Fitting a small helical binder to a bacterial nucleotidyltransferase domain

How does a small protein hold on to a surface where exposed hydrophobic side chains lie among acids and bases? That is the problem at this site on a bacterial polymerase beta nucleotidyltransferase domain-containing protein. Covering a nonpolar group releases water, but covering a charge takes away water that a partner must replace. Every structure and outcome here is computed, and none has been measured.

The target sequence is: MAVKSSKEVDEIVKRYYTLLIRAGFPLEKVILFGSNTRNRQNENSDIDIAIVLKKYSKDRFTTRLELMKFSREFDEIIEPHPFLSAELDGSDPFISEILDNGIEVQL

The starting binder, a minibinder of 71 residues, is: SKEFFEKLKKLLENKNADETVKLLKENPKIAKKEILYNKEFYDFLVKYFSSPSEYSPDSRKIQRVIVDILQ

Co-folded model of the target and the binder:
Amino acid sequence: MAVKSSKEVDEIVKRYYTLLIRAGFPLEKVILFGSNTRNRQNENSDIDIAIVLKKYSKDRFTTRLELMKFSREFDEIIEPHPFLSAELDGSDPFISEILDNGIEVQL
Amino acid sequence: SKEFFEKLKKLLENKNADETVKLLKENPKIAKKEILYNKEFYDFLVKYFSSPSEYSPDSRKIQRVIVDILQ
Repeated sequence: MAVKSSKEVDEIVKRYYTLLIRAGFPLEKVILFGSNTRNRQNENSDIDIAIVLKKYSKDRFTTRLELMKFSREFDEIIEPHPFLSAELDGSDPFISEILDNGIEVQL
Repeated sequence: SKEFFEKLKKLLENKNADETVKLLKENPKIAKKEILYNKEFYDFLVKYFSSPSEYSPDSRKIQRVIVDILQ
């Protein structure tokens, strides 16, 4: 059985969140979404998190690459998805999943 | 070069993720040079990977190779 528990996922995400704060990312909030939030996990699901930022560094693409560098310490099971608050507007199914079913992570 | 850019662009537009990964891994120095110093190439990557529909596992795989190339 390779499915991670809710507690295990929460601990992993909080460690990543703390790492990003220490690295100086202008974080607004972090939202866990996808299979790890609705009890529909399969055995090999990545951990999808929305990283809501006050601003991107150069652009969204560059910001995502920077976030992905920090996922290496977690065997790259964390899939970070950067957004600005204004971009979380329900404009497509991916964003609607975050808004409808996401769980904000509190440190 | 322009030849590398056009080949990569075609593979990305055709959603050939495995061939895209292969091209990048076989040409890491060219890829790094184009990403860092060719504005047109960089702007294409920004546009391609900034669409919300590009969160797919295939897109993630390609982006991780780019991270490895850039360190």

It meets the target through its fourth and fifth helices and the loop between them. Each trial is compared with the reference, the best design up to that point, and mutations always refer to the binder.

What happens with Phe49Met, in the fourth helix? It is computed to be strongly unfavorable. Phe49 rests against target Phe61, whereas the methionine design yields no reliable binding arrangement. Both side chains are hydrophobic, so the rigid ring probably supplies a fit that a flexible chain cannot.

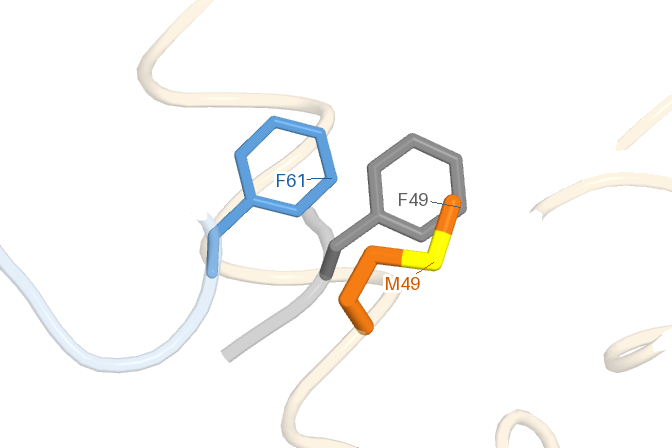
Phe49Met is shown beside target Phe61, with the old side chain in gray, the new one in orange and target residues in blue. In every panel, a dashed line is a polar contact in that particular model; a bond that most other predictions lack is treated as absent in the text.

And Tyr42Asp, earlier in the same helix? This is computed to be about neutral, and the reference stays. Tyrosine lies against target Lys58 and Phe61 and hydrogen bonds to Asp59 and Thr62. Aspartate trades all that for a salt bridge to Lys58, while binder Val67 gains contact with target Met68. These gains may offset the losses.

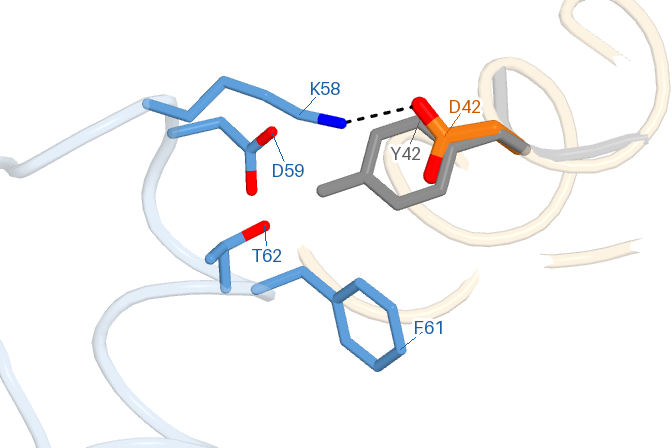
Tyr42Asp is shown with target Lys58, Asp59, Phe61 and Thr62.

How does Arg60His fare in the fifth helix? It is computed to be favorable and becomes the reference. The arginine forms salt bridges to target Asp48 and Glu79, but also sits near the positive target Arg64. Histidine lies against target Met68 and Glu79. The binder's own Arg64 loses its salt bridge to Glu79 and its hydrogen bond to the target Ile78 backbone. A compact, mostly neutral ring seems to suit this mixed patch better, even at the cost of ion pairs.

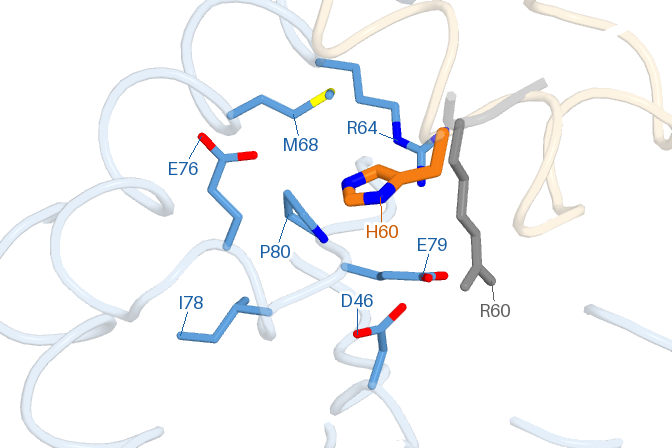
Arg60His is shown with target Arg64, Met68, Glu79 and their neighbors.

What about Ile66Ala, further along that helix? The mutation is computed to be very unfavorable. Isoleucine touches target Phe61 and Leu65, and with alanine the binder finds no dependable placement. A methyl group is presumably too small to cover this hydrophobic patch.

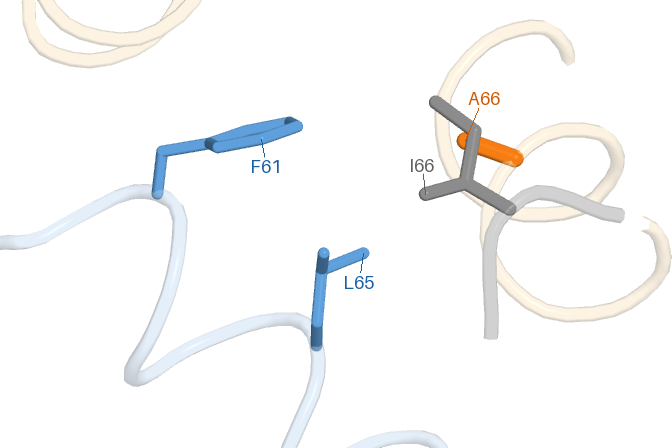
Ile66Ala is shown with target Phe61 and Leu65.

Where does Arg64Met, also in the fifth helix, take us? It is computed to be favorable, so it joins His60 in the reference. Arginine lies along target Met68 and Glu76, forming a salt bridge with the latter. Methionine gives up the bridge, keeps the packing and adds target Arg72. Charged residues have hydrocarbon stems, and a neutral chain can plausibly lie on them without being repelled by Arg72.

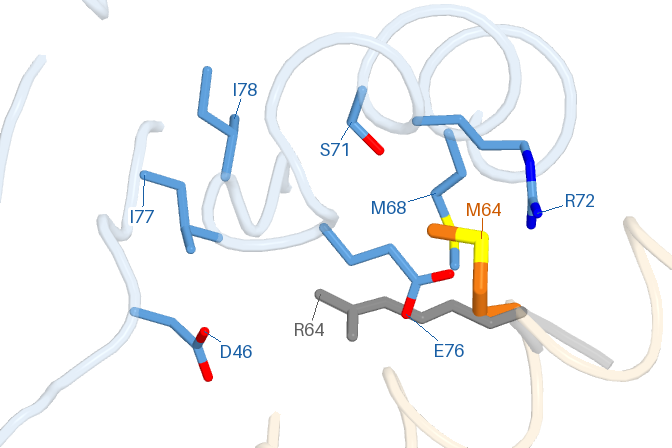
Arg64Met is shown with target Met68, Arg72, Glu76 and nearby residues.

What comes of Tyr55Arg/Pro57Lys, in the loop and at the start of the fifth helix? Together they are computed to be roughly neutral and are not kept. Tyr55 contacts target Arg60, Phe83 and Phe94, while arginine retains only Phe94 and pairs with Asp92. Pro57 just grazes target Glu79, while lysine pairs with Asp46 but approaches the positive Arg38. Binder Ile66 also loses target Leu65. Gains and losses may cancel, but we cannot separate the mutations.

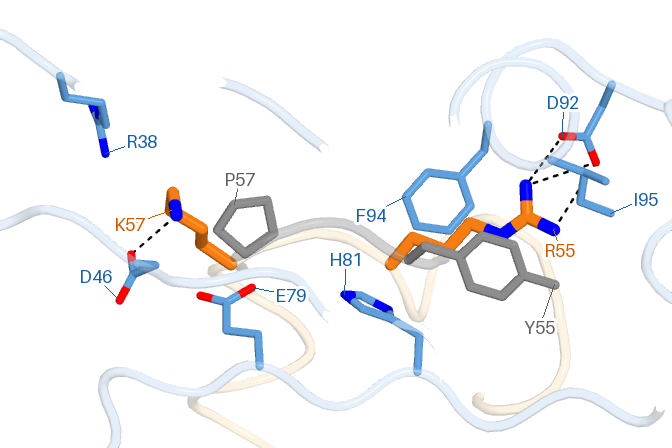
Tyr55Arg/Pro57Lys is shown with target Arg38, Asp46, Asp92, Phe94 and their neighbors.

How is Leu45Ala received in the fourth helix? It is computed to be markedly unfavorable. Alanine still touches target Phe61, as leucine does, but binder Ile66 loses its contact with that ring. Leucine's bulk may therefore support the whole cluster around Phe61.

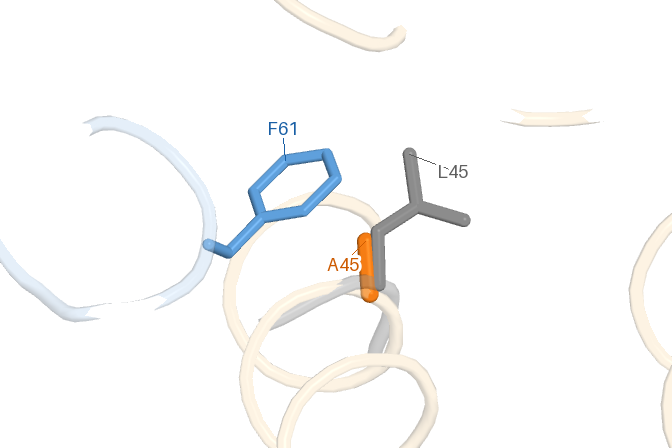
Leu45Ala is shown with target Phe61.

Back in the loop, what does Tyr55Pro do? This trial is computed to be unfavorable. Proline keeps target Phe94 and picks up His81, but gives up Arg60 and Phe83. Binder Ser50 gains a hydrogen bond to the target Phe61 backbone, the backbone of binder Ser51 bonds to target Arg60, and binder Pro52 reaches Phe83. The loop appears to resettle without making up for the long side chain it has lost.

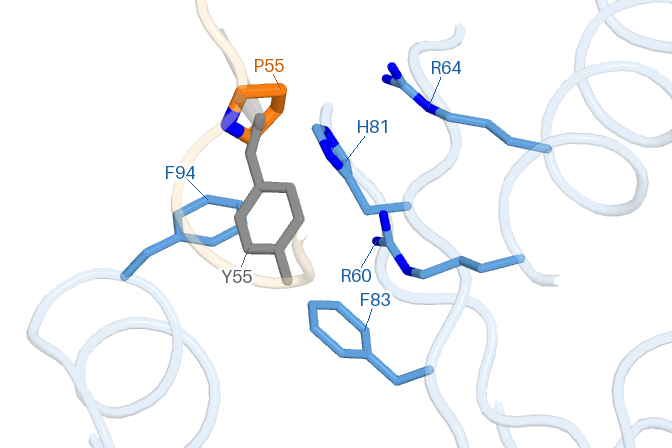
Tyr55Pro is shown with target Arg60, His81, Phe83 and Phe94.

Suppose we make Ile66Arg in the fifth helix: what follows? The result is computed to be strongly unfavorable. The binder adopts a different pose, in which arginine touches target Phe61 and forms a salt bridge to Asp59 but lacks isoleucine's contact with Leu65. Taken with the alanine result, this suggests a need for bulk that is also nonpolar.

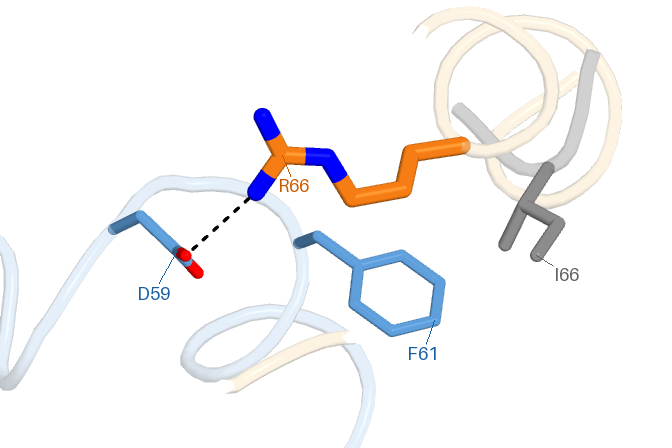
Ile66Arg is shown with target Asp59 and Phe61, with the old binder laid onto the new pose.

How does Met64Lys compare in the same helix? It is computed to be unfavorable. Lysine keeps target Met68 but loses methionine's contacts with Arg72 and Glu76, although binder Val67 gains Met68. Both arginine and lysine have now fallen short of methionine, so positive charge near target Arg72 is a likely drawback.

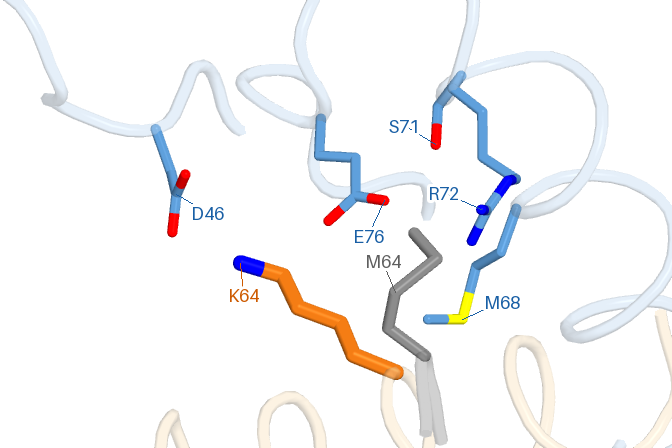
Met64Lys is shown with target Met68, Arg72 and Glu76.

What if Tyr55Leu/Met64Ala changes the loop and fifth helix together? The pair is computed to be highly unfavorable. Of tyrosine's target partners, leucine keeps only Phe94. Alanine loses the packing against target Met68, Arg72 and Glu76, making a backbone hydrogen bond to Arg72 instead, and binder Gln63 gains target Phe61. Both positions cover less of the target, and either could be responsible.

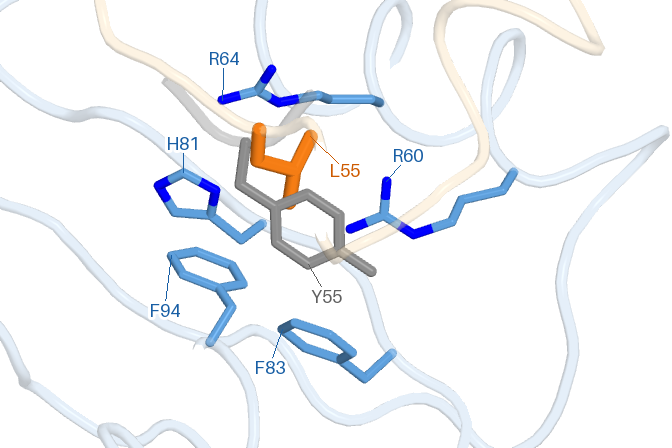
Tyr55Leu is shown with target Arg60, Phe83, Phe94 and their neighbors.

What does His60Arg do, now that the binder carries Met64? The reversal is computed to be very unfavorable. Arginine leaves target Met68, pairs with Glu79, and hydrogen bonds to Ser71 and the backbones of Glu76 and Ile78. Binder Tyr55 gains target His81, but Val46 loses target Asp59, and Ile66 loses Phe61 and Leu65. Accommodating the long side chain seems to cost valuable packing elsewhere.

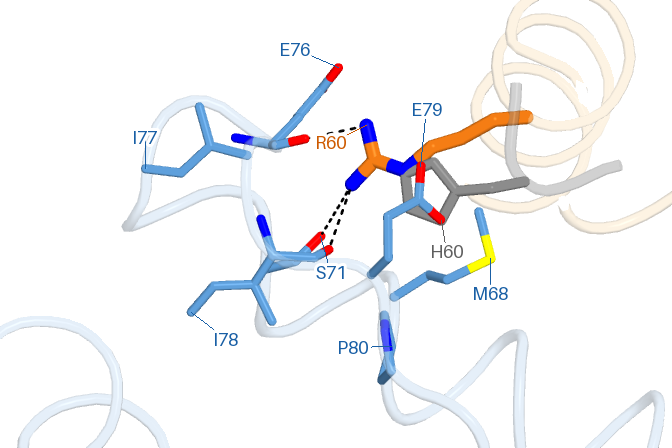
His60Arg is shown with target Met68, Ser71, Glu76, Ile78 and Glu79.

How does Tyr42Trp/Val67Thr work out, with a mutation in each interface helix? It is computed to be strongly unfavorable, and no trustworthy complex emerges. In the reference, Tyr42 engages target Lys58, Asp59, Phe61 and Thr62, and Val67 lies against Leu65 and Lys69. Tryptophan might crowd its site, or threonine's hydroxyl might be poorly suited to Leu65; the trial cannot tell us which.

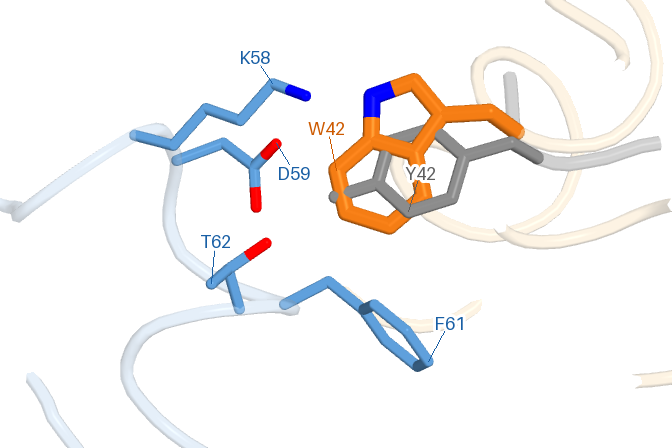
Tyr42Trp is shown with target Lys58, Asp59, Phe61 and Thr62.

What should we expect of Glu54Gly/Pro57Lys, in and just after the loop? The combination is computed to be favorable, and both mutations enter the reference. Glu54 has no lasting target contact, whereas the glycine backbone hydrogen bonds to target Arg64. Lys57 replaces proline's glancing touch on target Glu79 with packing and a salt bridge at Asp46, and binder Ser50 gains target Arg60. A freer backbone may help these contacts form. Lys57 brought no net gain alongside Arg55, and neither mutation is tested alone, so the credit belongs to the pair.

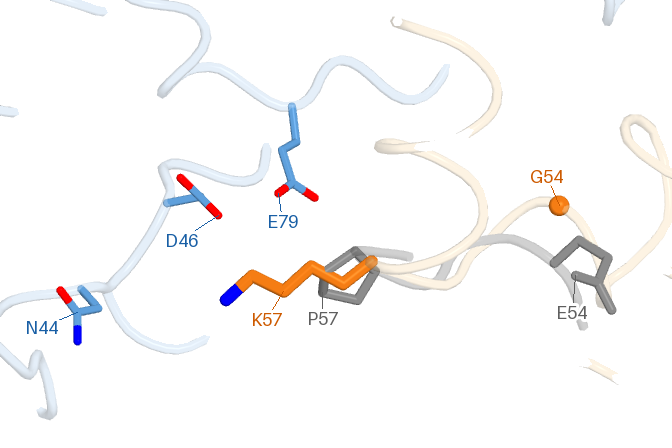
Glu54Gly/Pro57Lys is shown with target Asn44, Asp46 and Glu79.

At the binder's C-terminus, what is the effect of Gln71Trp? It is computed to make little difference, so glutamine stays. Glutamine rests on target Arg72, while tryptophan lies against Leu65 and Lys69. Binder Met64 and Val67 gain contact with Arg72, but Ser50 and Pro52 lose target Arg60 and Asp92, respectively. Packing seems to be redistributed with no net benefit.

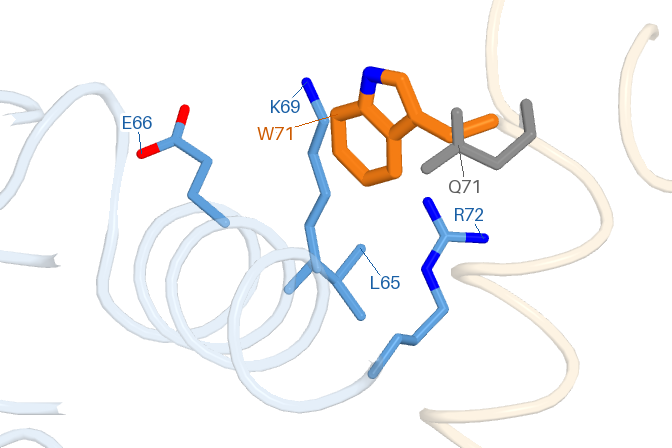
Gln71Trp is shown with target Leu65, Glu66, Lys69 and Arg72.

And Tyr55Ile/Val67Trp, in the loop and fifth helix? This is computed to be markedly unfavorable, leaving no convincing bound arrangement. The reference has Tyr55 against target Phe83 and Phe94, and Val67 against Leu65 and Lys69. Isoleucine may reach too little or tryptophan may occupy too much, but no contacts are available to decide.

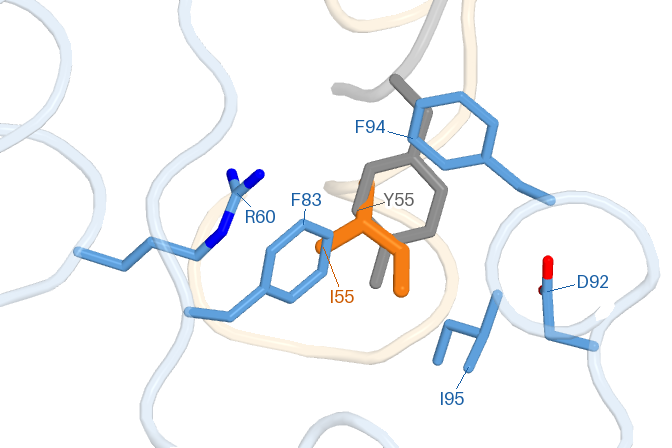
Tyr55Ile is shown with target Phe83, Phe94 and nearby residues.

What results from Tyr42Glu/His60Lys, across both helices? The pair is computed to be highly unfavorable. Glutamate replaces tyrosine's packing and hydrogen bonds with a salt bridge to target Lys58. Lysine keeps target Glu79, leaves Met68, pairs with Asp46 and bonds to the Glu76 backbone. Binder Pro52 and Tyr55 lose target Asp92 and Phe83, respectively. Since Asp42 was tolerated and Arg60 did poorly, lysine is the likelier cause, though it is not isolated.

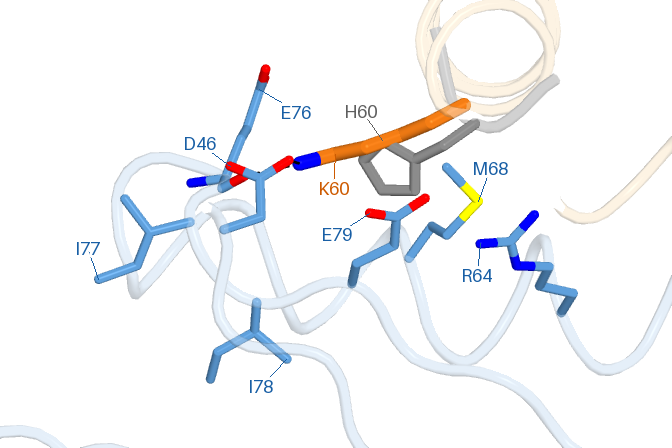
His60Lys is shown with target Asp46, Met68, Glu76, Glu79 and their neighbors.

The best design overall carries Glu54Gly/Pro57Lys/Arg60His/Arg64Met. It is computed to be far more favorable than the start, with a confidently predicted interface. Its sequence is: SKEFFEKLKKLLENKNADETVKLLKENPKIAKKEILYNKEFYDFLVKYFSSPSGYSKDSHKIQMVIVDILQ

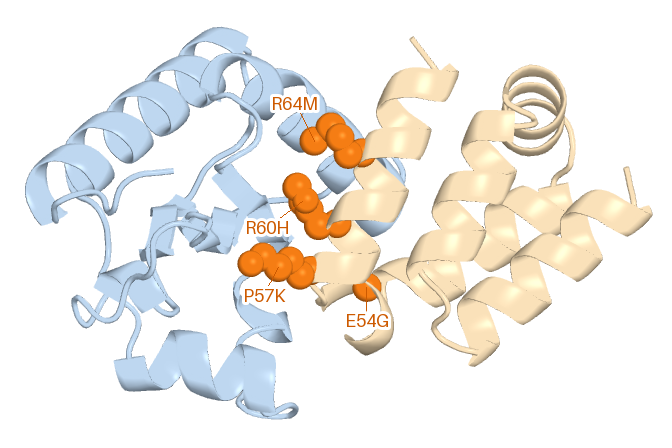
The whole final complex is shown with the target in pale blue, the binder in pale orange and side chains that differ from the start as orange spheres.

So what does this target want? The predictions favor full-sized hydrophobic side chains around target Phe61 and Leu65: binder Leu45, the ring of Phe49, and Ile66. Val46 and Val67 complete that surface, though neither is varied alone. At binder position 60 they favor histidine against target Met68 and Glu79, and at 64, neutral methionine against Met68 and Glu76. In and beside the loop they favor Tyr55 on target Phe83 and Phe94, with Gly54 and Lys57 together reaching target Arg64 and Asp46. Binder positions 42 and 71 have some latitude, accepting aspartate and tryptophan, respectively.

The predictions argue against alanine at binder positions 45 and 66, methionine at 49, proline at 55, and long positive side chains at 60, 64 and 66. On this charged surface, they favor a new salt bridge only when the hydrophobic packing survives it.